# Mutating an antibody against a copper-transporting P-type ATPase

The starting design was an antibody Fv set against a small domain of a copper-transporting P-type ATPase. The structures and binding effects described here all come from computation, and none was measured.

Target sequence: MSETVLKIEGMTCMHCKMNVEKALKGVAGVTNAQVDLGKNEAVVSGSASRDEMAKAVAAAGYKVAG

Starting design: VH: QVQLVQSGAEVKKPGSSVKVSCKASGGSFSLSWFSWVRQAPGQGLEYLGEVDGSDGDTNYNKKFKGRVTITADKSTSTAYMELSSLRSEDTAVYYCARLLQILDGPPTFKMYWGQGTMVTVSS VL: DVVMTQSPLSLPVTLGQPASISCRSSQSLVNSNGESELNWFQQRPGQSPRRLIYKISNRDSGVPDRFSGSGSGTDFTLKISRVEAEDVGVYYCMQLWHSPSTFGQGTKLEIK

Predicted structure:
Amino acid sequence: MSETVLKIEGMTCMHCKMNVEKALKGVAGVTNAQVDLGKNEAVVSGSASRDEMAKAVAAAGYKVAG
Amino acid sequence: QVQLVQSGAEVKKPGSSVKVSCKASGGSFSLSWFSWVRQAPGQGLEYLGEVDGSDGDTNYNKKFKGRVTITADKSTSTAYMELSSLRSEDTAVYYCARLLQILDGPPTFKMYWGQGTMVTVSS
Amino acid sequence: DVVMTQSPLSLPVTLGQPASISCRSSQSLVNSNGESELNWFQQRPGQSPRRLIYKISNRDSGVPDRFSGSGSGTDFTLKISRVEAEDVGVYYCMQLWHSPSTFGQGTKLEIK
Repeated sequence: MSETVLKIEGMTCMHCKMNVEKALKGVAGVTNAQVDLGKNEAVVSGSASRDEMAKAVAAAGYKVAG
Repeated sequence: QVQLVQSGAEVKKPGSSVKVSCKASGGSFSLSWFSWVRQAPGQGLEYLGEVDGSDGDTNYNKKFKGRVTITADKSTSTAYMELSSLRSEDTAVYYCARLLQILDGPPTFKMYWGQGTMVTVSS
Repeated sequence: DVVMTQSPLSLPVTLGQPASISCRSSQSLVNSNGESELNWFQQRPGQSPRRLIYKISNRDSGVPDRFSGSGSGTDFTLKISRVEAEDVGVYYCMQLWHSPSTFGQGTKLEIK
């Protein structure tokens, strides 16, 4: 099981954190997702692809950087 | 022109239940969190819980756990709050509030409030 | 639950003069990047609440610039630089960082 750190633009509030965590947890292969608003990051556990995670974050209205 | 219209006032007996509706127009229902806040006569505001309009996920104030159910119906653009086992101290105006995510430009939330629904619990 | 304590609870103000409302939280509201989820609401007589300030100091859309918010950690302040007749009402702080979200008791602003 591995961790992926995603840089995410546009997360400015607690509802942003909740929306992003939910979007990531809905991706097949994700076992956990935790947003750190201070770092503009999500730490994601599991085997999900970065492309699938980026799509989910985009659908939630945010952007994975890079 | 985002608008929230709540259902009408209710008079209830102790021990019964009440279900208040909050019809949302404008903006995407799926881009919204809906929260419920109540205000007893002459008192301050109290948070009950919230629901995500996208998938129906909820957060509840544990003070009301077991008595409050908050739901969202995308097909009718309506959020609901049901409070069971009513007591006289549940007499209050119940407000729905909407946090609508705005996707144009930097992500932000605009907040809208319903007109309030008076629920009176008396024997 | 995080207790939000406002002072004063009653605030008579002369038209055109400044007003200041304090809000203190029983626990720190600072997230890991130093941001706090602290909002201010206004409720005019007979009306629904209206968000004035979100995240300590950001004015909501349509809120006049005479309203400003400040603070950090556990101590927060709403200021009105020059009170107008339309500002009469009850003001609430609210924290959204700790579950459940909680409001202060309210501060009733009146024109004397």

H: and L: mark the antibody's heavy and light chains, and target residues have no prefix. Numbering is sequential along each chain.

The heavy chain lay along a target helix. H:W33, H:E50, H:L99 and H:F109 gathered around H15, while H:D52, H:D55 and H:D57 formed salt bridges with K22. CDR-H3 also reached G10, A60 and Y62. The light chain met C13 and M14, along with L37 and G38.

Each step mutated the template, meaning the best design so far. Mutations were carried forward only when their variant became the template.

## Step 1: H:Q101M/H:P107S

H:Q101 hydrogen-bonded to Y62 and the A60 backbone, and H:P107 rested against G10 and Y62. Predicted binding was essentially unchanged, so the template stayed.

The methionine lay against G61 and Y62 without hydrogen bonding, while the serine kept the G10 contact and bonded to T12 through its own backbone. Gains and losses may have cancelled.

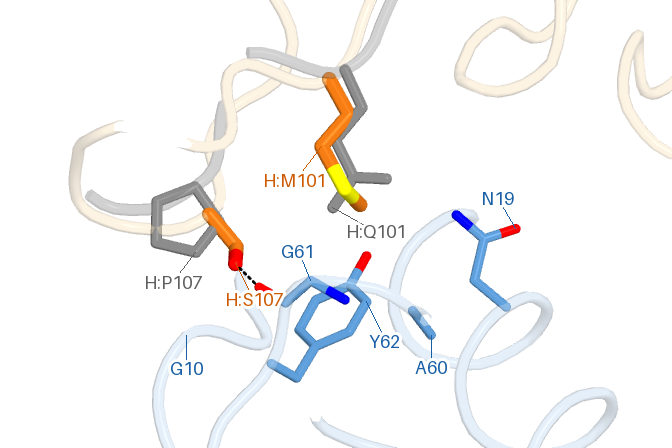
H:Q101M/H:P107S, with old side chains in gray, new ones in orange, and target residues G10, N19, A60, G61 and Y62 in blue. These views use one predicted model apiece and draw its polar contacts as dashes; the text counts only contacts that most of the models share.

## Step 2: H:D55G/H:F109V/L:N31Y

H:D55 paired with K22, H:F109 lay against C13 and H15, and L:N31 grazed L37. The variant was expected to be a weaker binder.

It could not be placed reliably on the target, leaving its contacts unknown. Losing a charge and an aromatic ring is a plausible cause, but no single mutation can be blamed.

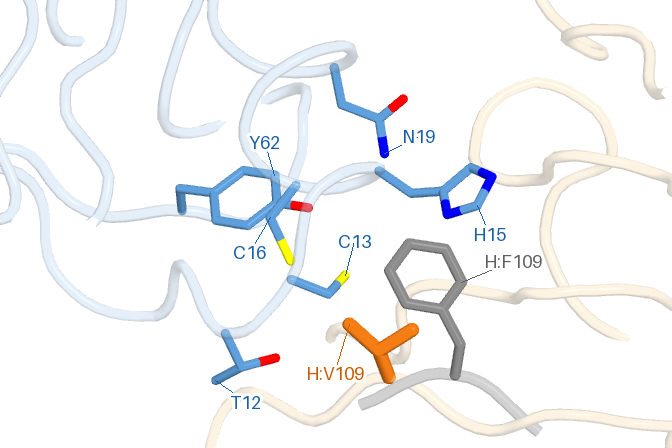
H:F109V with T12, C13, H15, C16, N19 and Y62.

## Step 3: L:N33G/L:W97L

L:N33 hydrogen-bonded to the L37 backbone and touched G38, while L:W97 leaned on M14. The pair was computed to be roughly neutral and was not kept.

Leucine still met M14, and glycine only brushed G38. In this pose, a smaller hydrophobic side chain apparently sufficed beside the methionine.

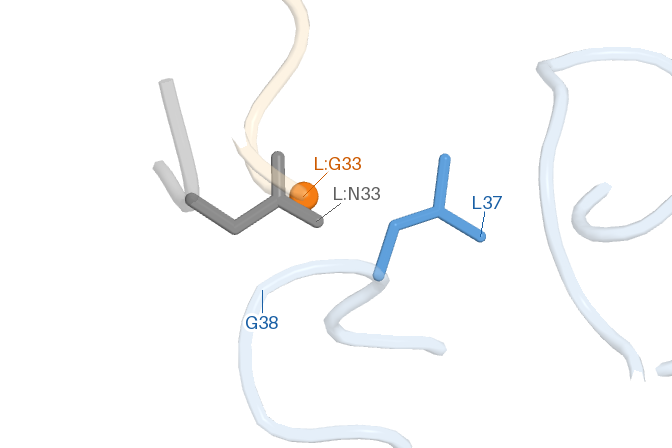
L:N33G with L37 and G38.

## Step 4: H:P107A/L:N33D

H:P107 sat against G10 and Y62, and L:N33 bonded to the L37 backbone. Replacing them was predicted to boost binding, and the variant became the template.

The alanine kept the Y62 contact, and its backbone hydrogen-bonded to T12 and the G10 backbone. The aspartate only skimmed L37 and G38. Proline lacks a backbone NH and restricts the chain, so its removal may have helped the loop pair with the target. Serine brought no net gain in step 1, however, and neither mutation was tested alone.

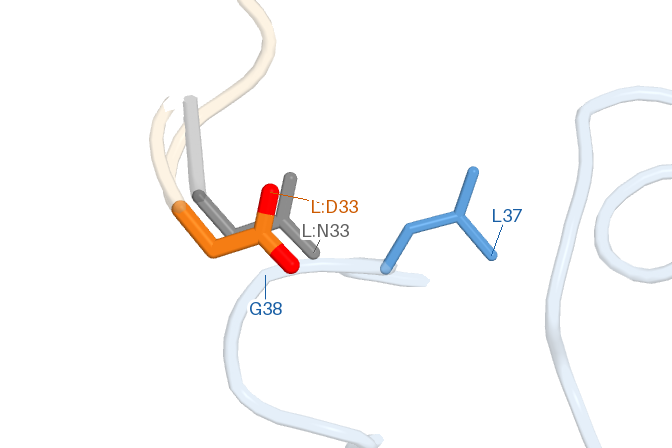
L:N33D with L37 and G38.

## Step 5: L:D33Y/L:K55S

L:D33 had little contact with L37 and G38, whereas L:K55 in CDR-L2 lay against T12 and bonded to its backbone. The variant was expected to be a stronger binder and became the template.

The antibody shifted, bringing the tyrosine and L:N31 against N40. New hydrogen bonds joined L:N31 to the M11 backbone and the L:S32 backbone to that of G38. Meanwhile L:E37 let go of M14, and H:Q101 no longer rested on Y62. The new seating of CDR-L1 probably outweighed these losses, though either mutation could have prompted it.

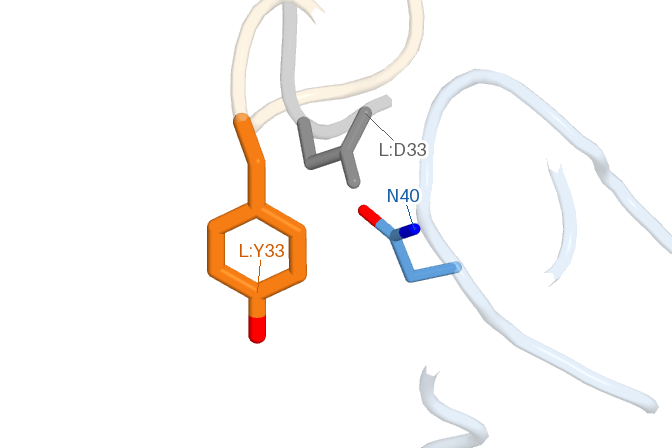
L:D33Y with N40, the old binder laid onto the new pose.

## Step 6: H:W33T/H:L103T/L:L96F

H:W33 covered H15 and M18 and hydrogen-bonded to N19. H:L103 grazed A60 and G61, and L:L96 shared a backbone hydrogen bond with M14. The combination was computed to be strongly unfavorable.

No dependable pose emerged. Threonine is too small to span the helix surface as tryptophan did, which may account for part of the loss.

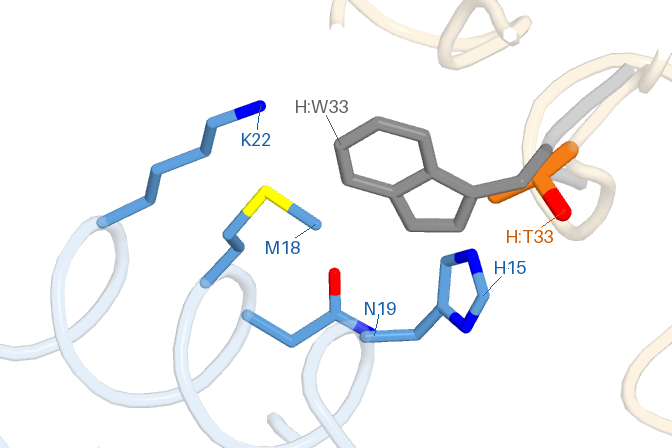
H:W33T with H15, M18, N19 and K22, the variant laid onto the earlier pose.

## Step 7: L:S32E/L:L96M/L:W97F

L:S32 hydrogen-bonded to G38 and N40, L:L96 bonded to the M14 backbone, and L:W97 now rested on T12 and L37. These mutations were predicted to diminish binding.

The glutamate gained a salt bridge with K7 and contact with K39, and the other new residues preserved their predecessors' contacts. H:F109 lost C13, but the contacts do not clearly explain the result. An added salt bridge does not guarantee a better prediction.

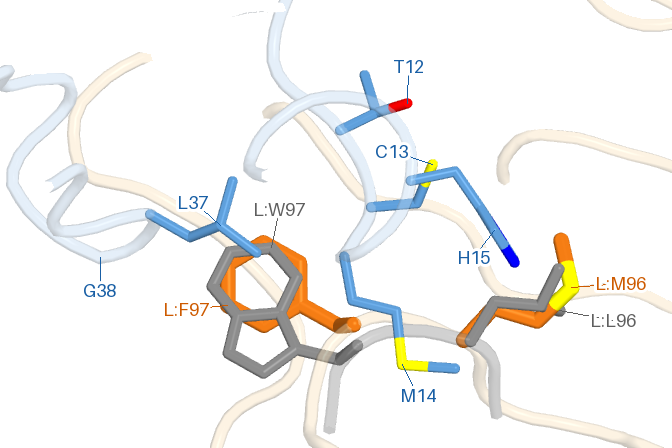
L:W97F/L:L96M with T12, C13, M14, H15, L37 and G38.

## Step 8: H:E50H/H:F109V

Both original residues touched H15, with H:E50 hydrogen-bonding to it and H:F109 also reaching C13. The variant was expected to be a much weaker binder.

Its placement was too uncertain to give contacts. A carboxylate and an aromatic ring suit histidine's polar edge and flat face, so removing both probably spoiled the site around H15.

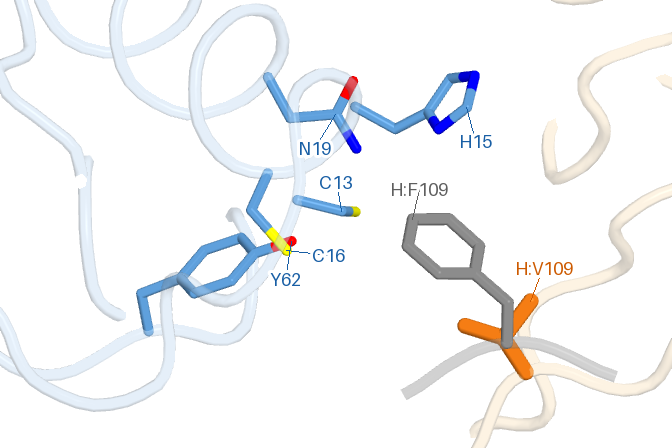
H:F109V with C13, H15, C16, N19 and Y62, the variant laid onto the earlier pose.

## Step 9: H:I102T/L:W97L

H:I102 had no lasting target contact, while L:W97 lay against T12 and L37. The pair was predicted to diminish binding sharply.

The threonine stayed off the target, and the leucine only brushed M14. The pose moved, restoring some early contacts but breaking the CDR-L1 bonds to M11 and G38. L:W97L had been tolerated in step 3, so the newer pose may have depended more on an aromatic ring here. H:I102T could also have altered the shape of CDR-H3.

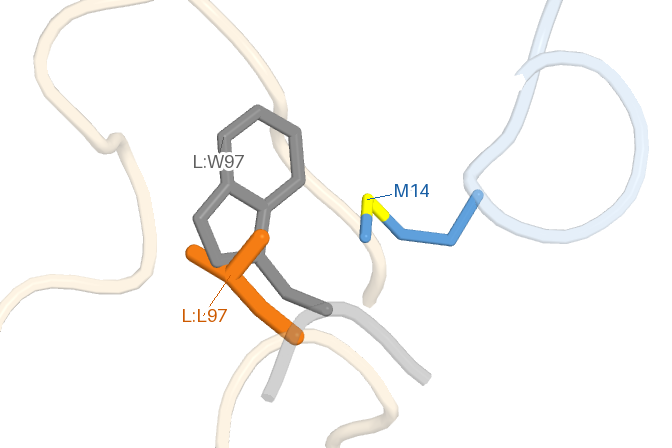
L:W97L with M14, the old binder laid onto the new pose.

## Step 10: H:D52S/L:S99E

H:D52 formed a salt bridge with K22, and L:S99 touched M14. The change was computed to be unfavorable.

The serine made no stable contact, the glutamate still met M14, and H:F109 slipped off C13. Likely costs were the lost charge pairing and the placement of a carboxylate beside a nonpolar methionine.

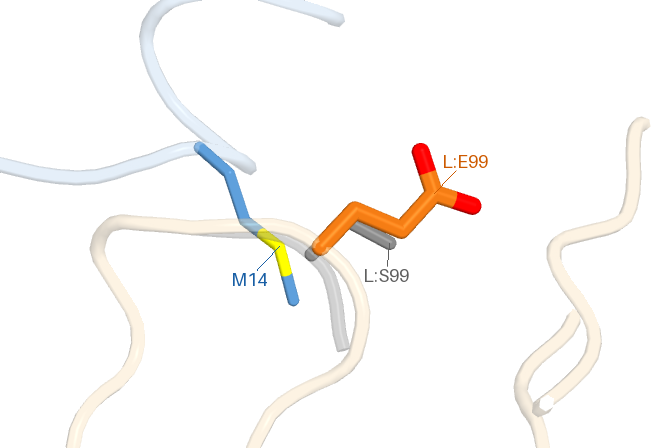
L:S99E with M14.

## Step 11: H:D55N/L:E35R/L:S101R

H:D55 paired with K22, L:E35 rested on T12, and L:S101 grazed M14. A far weaker binder was expected from these mutations.

L:R35 hydrogen-bonded to the M11 backbone and L:R101 to H15, but L:N31 lost its own bond to M11. The asparagine hardly reached K22, and H:D57 lost its salt bridge too, although H:S54 gained a hydrogen bond to that lysine. The new bonds apparently could not make up for disrupting the acidic cluster.

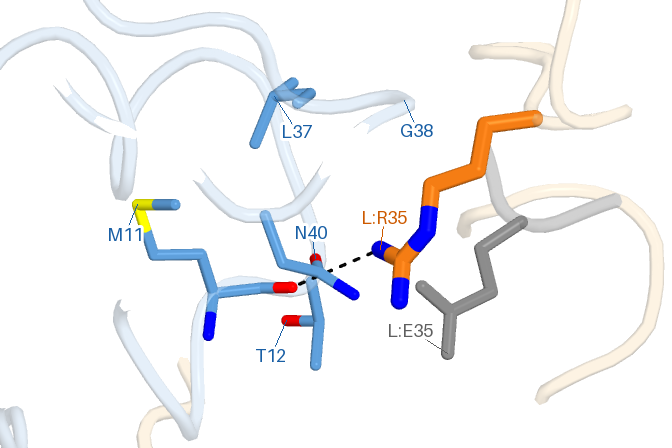
L:E35R with M11, T12, L37, G38 and N40, the old binder laid onto the new pose.

## Step 12: H:F109Y/L:W97T/L:H98Y

H:F109 contacted C13 and H15, L:W97 covered T12 and L37, and L:H98 skimmed M14. The set was computed to be highly unfavorable.

In a shifted pose, H:Y109 left H15, touched C13 and C16, and hydrogen-bonded to N19 and Y62. L:T97 scarcely reached M14, and L:Y98 had no persistent contact. H:Q101 lost a bond to N19, and L:N31 lost M11 and N40. The hydroxyl on H:Y109 may have competed for N19, while the small threonine probably left the light chain poorly supported.

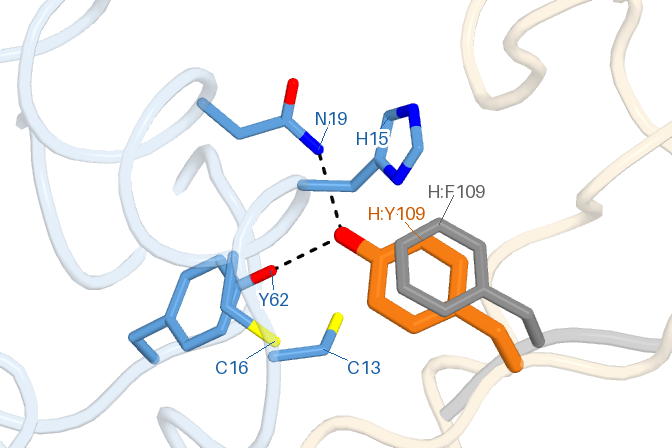
H:F109Y with C13, H15, C16, N19 and Y62.

## Step 13: L:V30A/L:L96I

L:V30 lightly touched G38, and L:L96 bonded backbone to backbone with M14. The mutations were predicted to diminish binding greatly.

Both contacts survived, and the isoleucine added one with C13. Nearby, however, L:N31 lost its bond to M11, L:E35 left T12, and L:E37 lost a backbone bond to T12. The original side chains may have helped hold CDR-L1 in shape, a job that even conservative replacements can disturb.

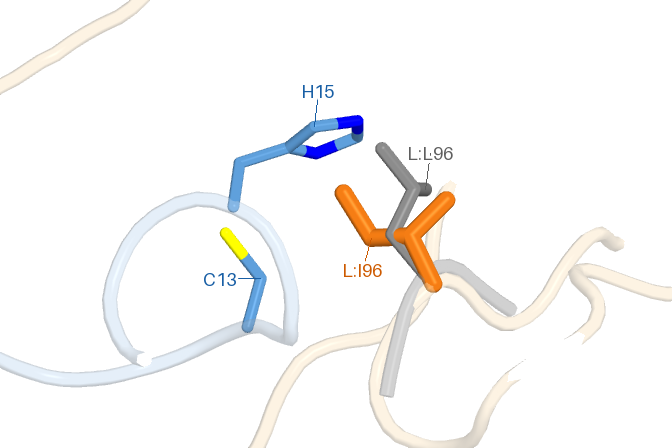
L:L96I with C13 and H15.

## Step 14: L:N31H/L:S99I

L:N31 bonded to the M11 backbone and nestled against G38 and N40, while L:S99 met M14. This variant was expected to be a considerably weaker binder.

The histidine made no lasting contact, and the isoleucine only grazed M14. L:S32 lost its bonds to G38 and N40, and L:E35 came off T12. The bulkier histidine probably fitted poorly where the compact amide had been, though the isoleucine may have contributed.

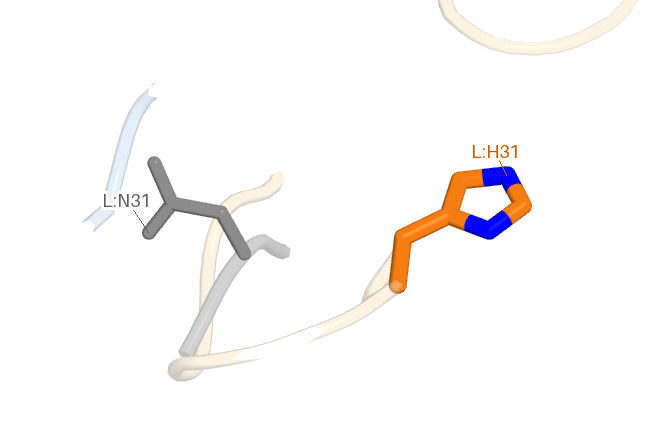
L:N31H, the old binder laid onto the new pose, with no target residue close enough to draw.

## Step 15: H:W33Y/H:M111Y/L:S36T

H:W33 lay over H15 and M18 and bonded to N19. H:M111 had no regular target contact, and L:S36 brushed T12. The combination was computed to be favorable and became the template.

H:Y33 preserved the tryptophan's contacts and also pressed against N19. H:Y111 stayed off the target, L:T36 remained marginal at T12, and H:F109 lost C13. Tyrosine's ring and hydroxyl may suit this partly polar helix surface better, but indirect effects of the other mutations cannot be excluded.

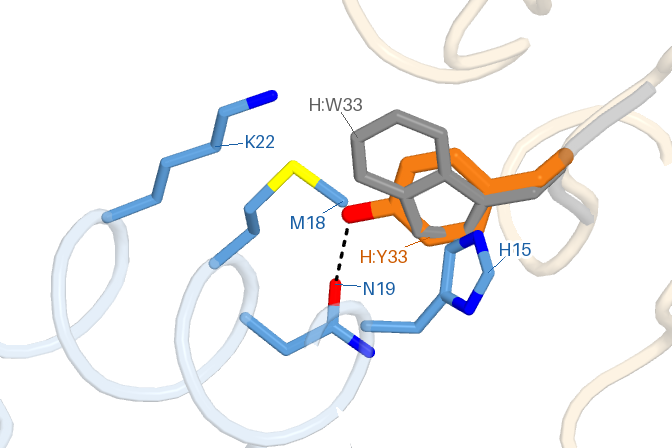
H:W33Y with H15, M18, N19 and K22.

## Step 16: L:N31D/L:Y33H

Both original residues rested against N40, and L:N31 also bonded to the M11 backbone. Their replacement was predicted to diminish binding severely.

The pose changed, taking the histidine to G61, where it bonded to the backbone, and leaving the aspartate without a stable partner. L:S32 lost its backbone bond to N40, L:E35 lost T12, and L:W97 lost a contact with G38. Unlike asparagine, a charged aspartate side chain cannot donate a hydrogen bond to a backbone carbonyl, which may have helped release the loop.

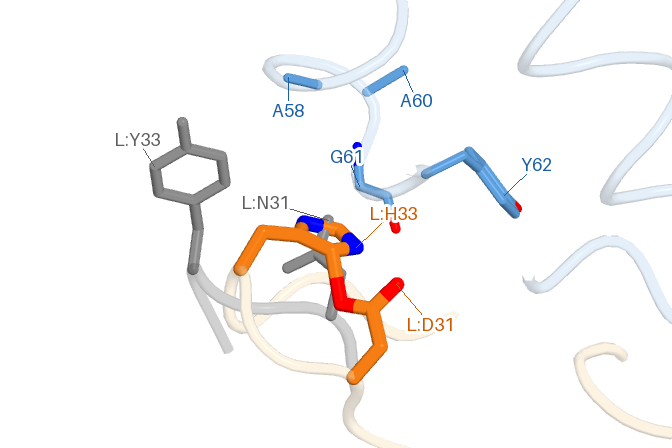
L:N31D/L:Y33H with A58, A60, G61 and Y62, the old binder laid onto the new pose.

## Step 17: H:Y33I/H:D52N/H:F109L

H:Y33 covered H15, M18 and N19, H:D52 paired with K22, and H:F109 touched H15. The result was expected to be a much weaker binder.

Its pose could not be established with confidence. Removing aromatic rings beside H15 and a charge beside K22 probably undermined the fit to the helix.

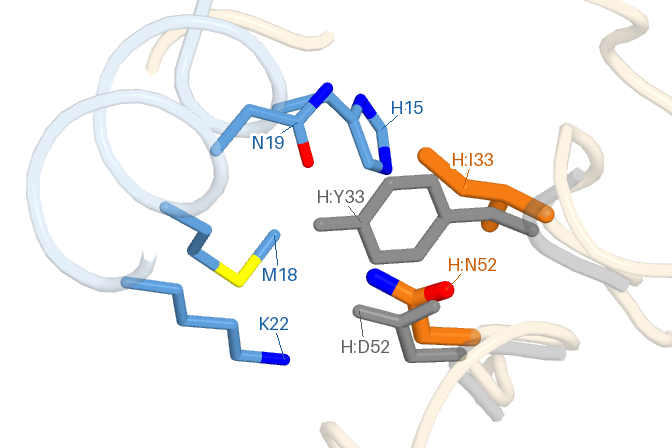
H:Y33I/H:D52N with H15, M18, N19 and K22, the variant laid onto the earlier pose.

## The final design

The best design was the template from step 15, which also carried the changes from steps 4 and 5. It differed from the start by H:W33Y/H:P107A/H:M111Y/L:N33Y/L:S36T/L:K55S. It was expected to be a far stronger binder than the starting design, and its interface was modelled with confidence.

Final sequences: VH: QVQLVQSGAEVKKPGSSVKVSCKASGGSFSLSYFSWVRQAPGQGLEYLGEVDGSDGDTNYNKKFKGRVTITADKSTSTAYMELSSLRSEDTAVYYCARLLQILDGPATFKYYWGQGTMVTVSS VL: DVVMTQSPLSLPVTLGQPASISCRSSQSLVNSYGETELNWFQQRPGQSPRRLIYSISNRDSGVPDRFSGSGSGTDFTLKISRVEAEDVGVYYCMQLWHSPSTFGQGTKLEIK

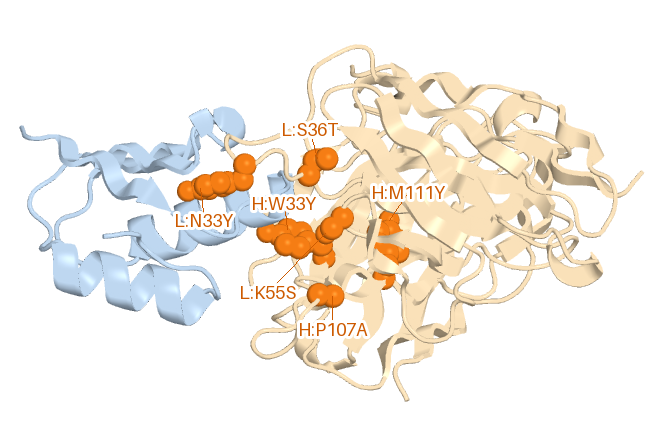
The final complex, with the target pale blue, the binder pale orange, and side chains that differ from the start as orange spheres.

## What this target wants from a binder

Along the helix, the predictions favored aromatic and acidic side chains. H:Y33 offered a ring that could also hydrogen-bond to N19, and H:E50, H:L99 and H:F109 completed the site around H15. H:D52, H:D55 and H:D57 matched the charge of K22, while H:Q101 bonded to N19 and the A60 backbone.

On the light chain, they favored a CDR-L1 seated against exposed target backbone, with L:N31 bonding to M11, L:S32 to G38 and L:E37 to T12. L:Y33 lay against N40, the large ring of L:W97 covered T12, L37 and G38, and L:L96 paired with the M14 backbone.

The predictions disfavored variants that removed rings around H15, neutralized acids near K22, or replaced L:N31 or L:L96. Once the pose had shifted, variants with a smaller side chain in place of L:W97 also fared poorly. Because mutations always came in groups, these preferences are inferences, but new contacts often failed to repay the disturbance of an existing network.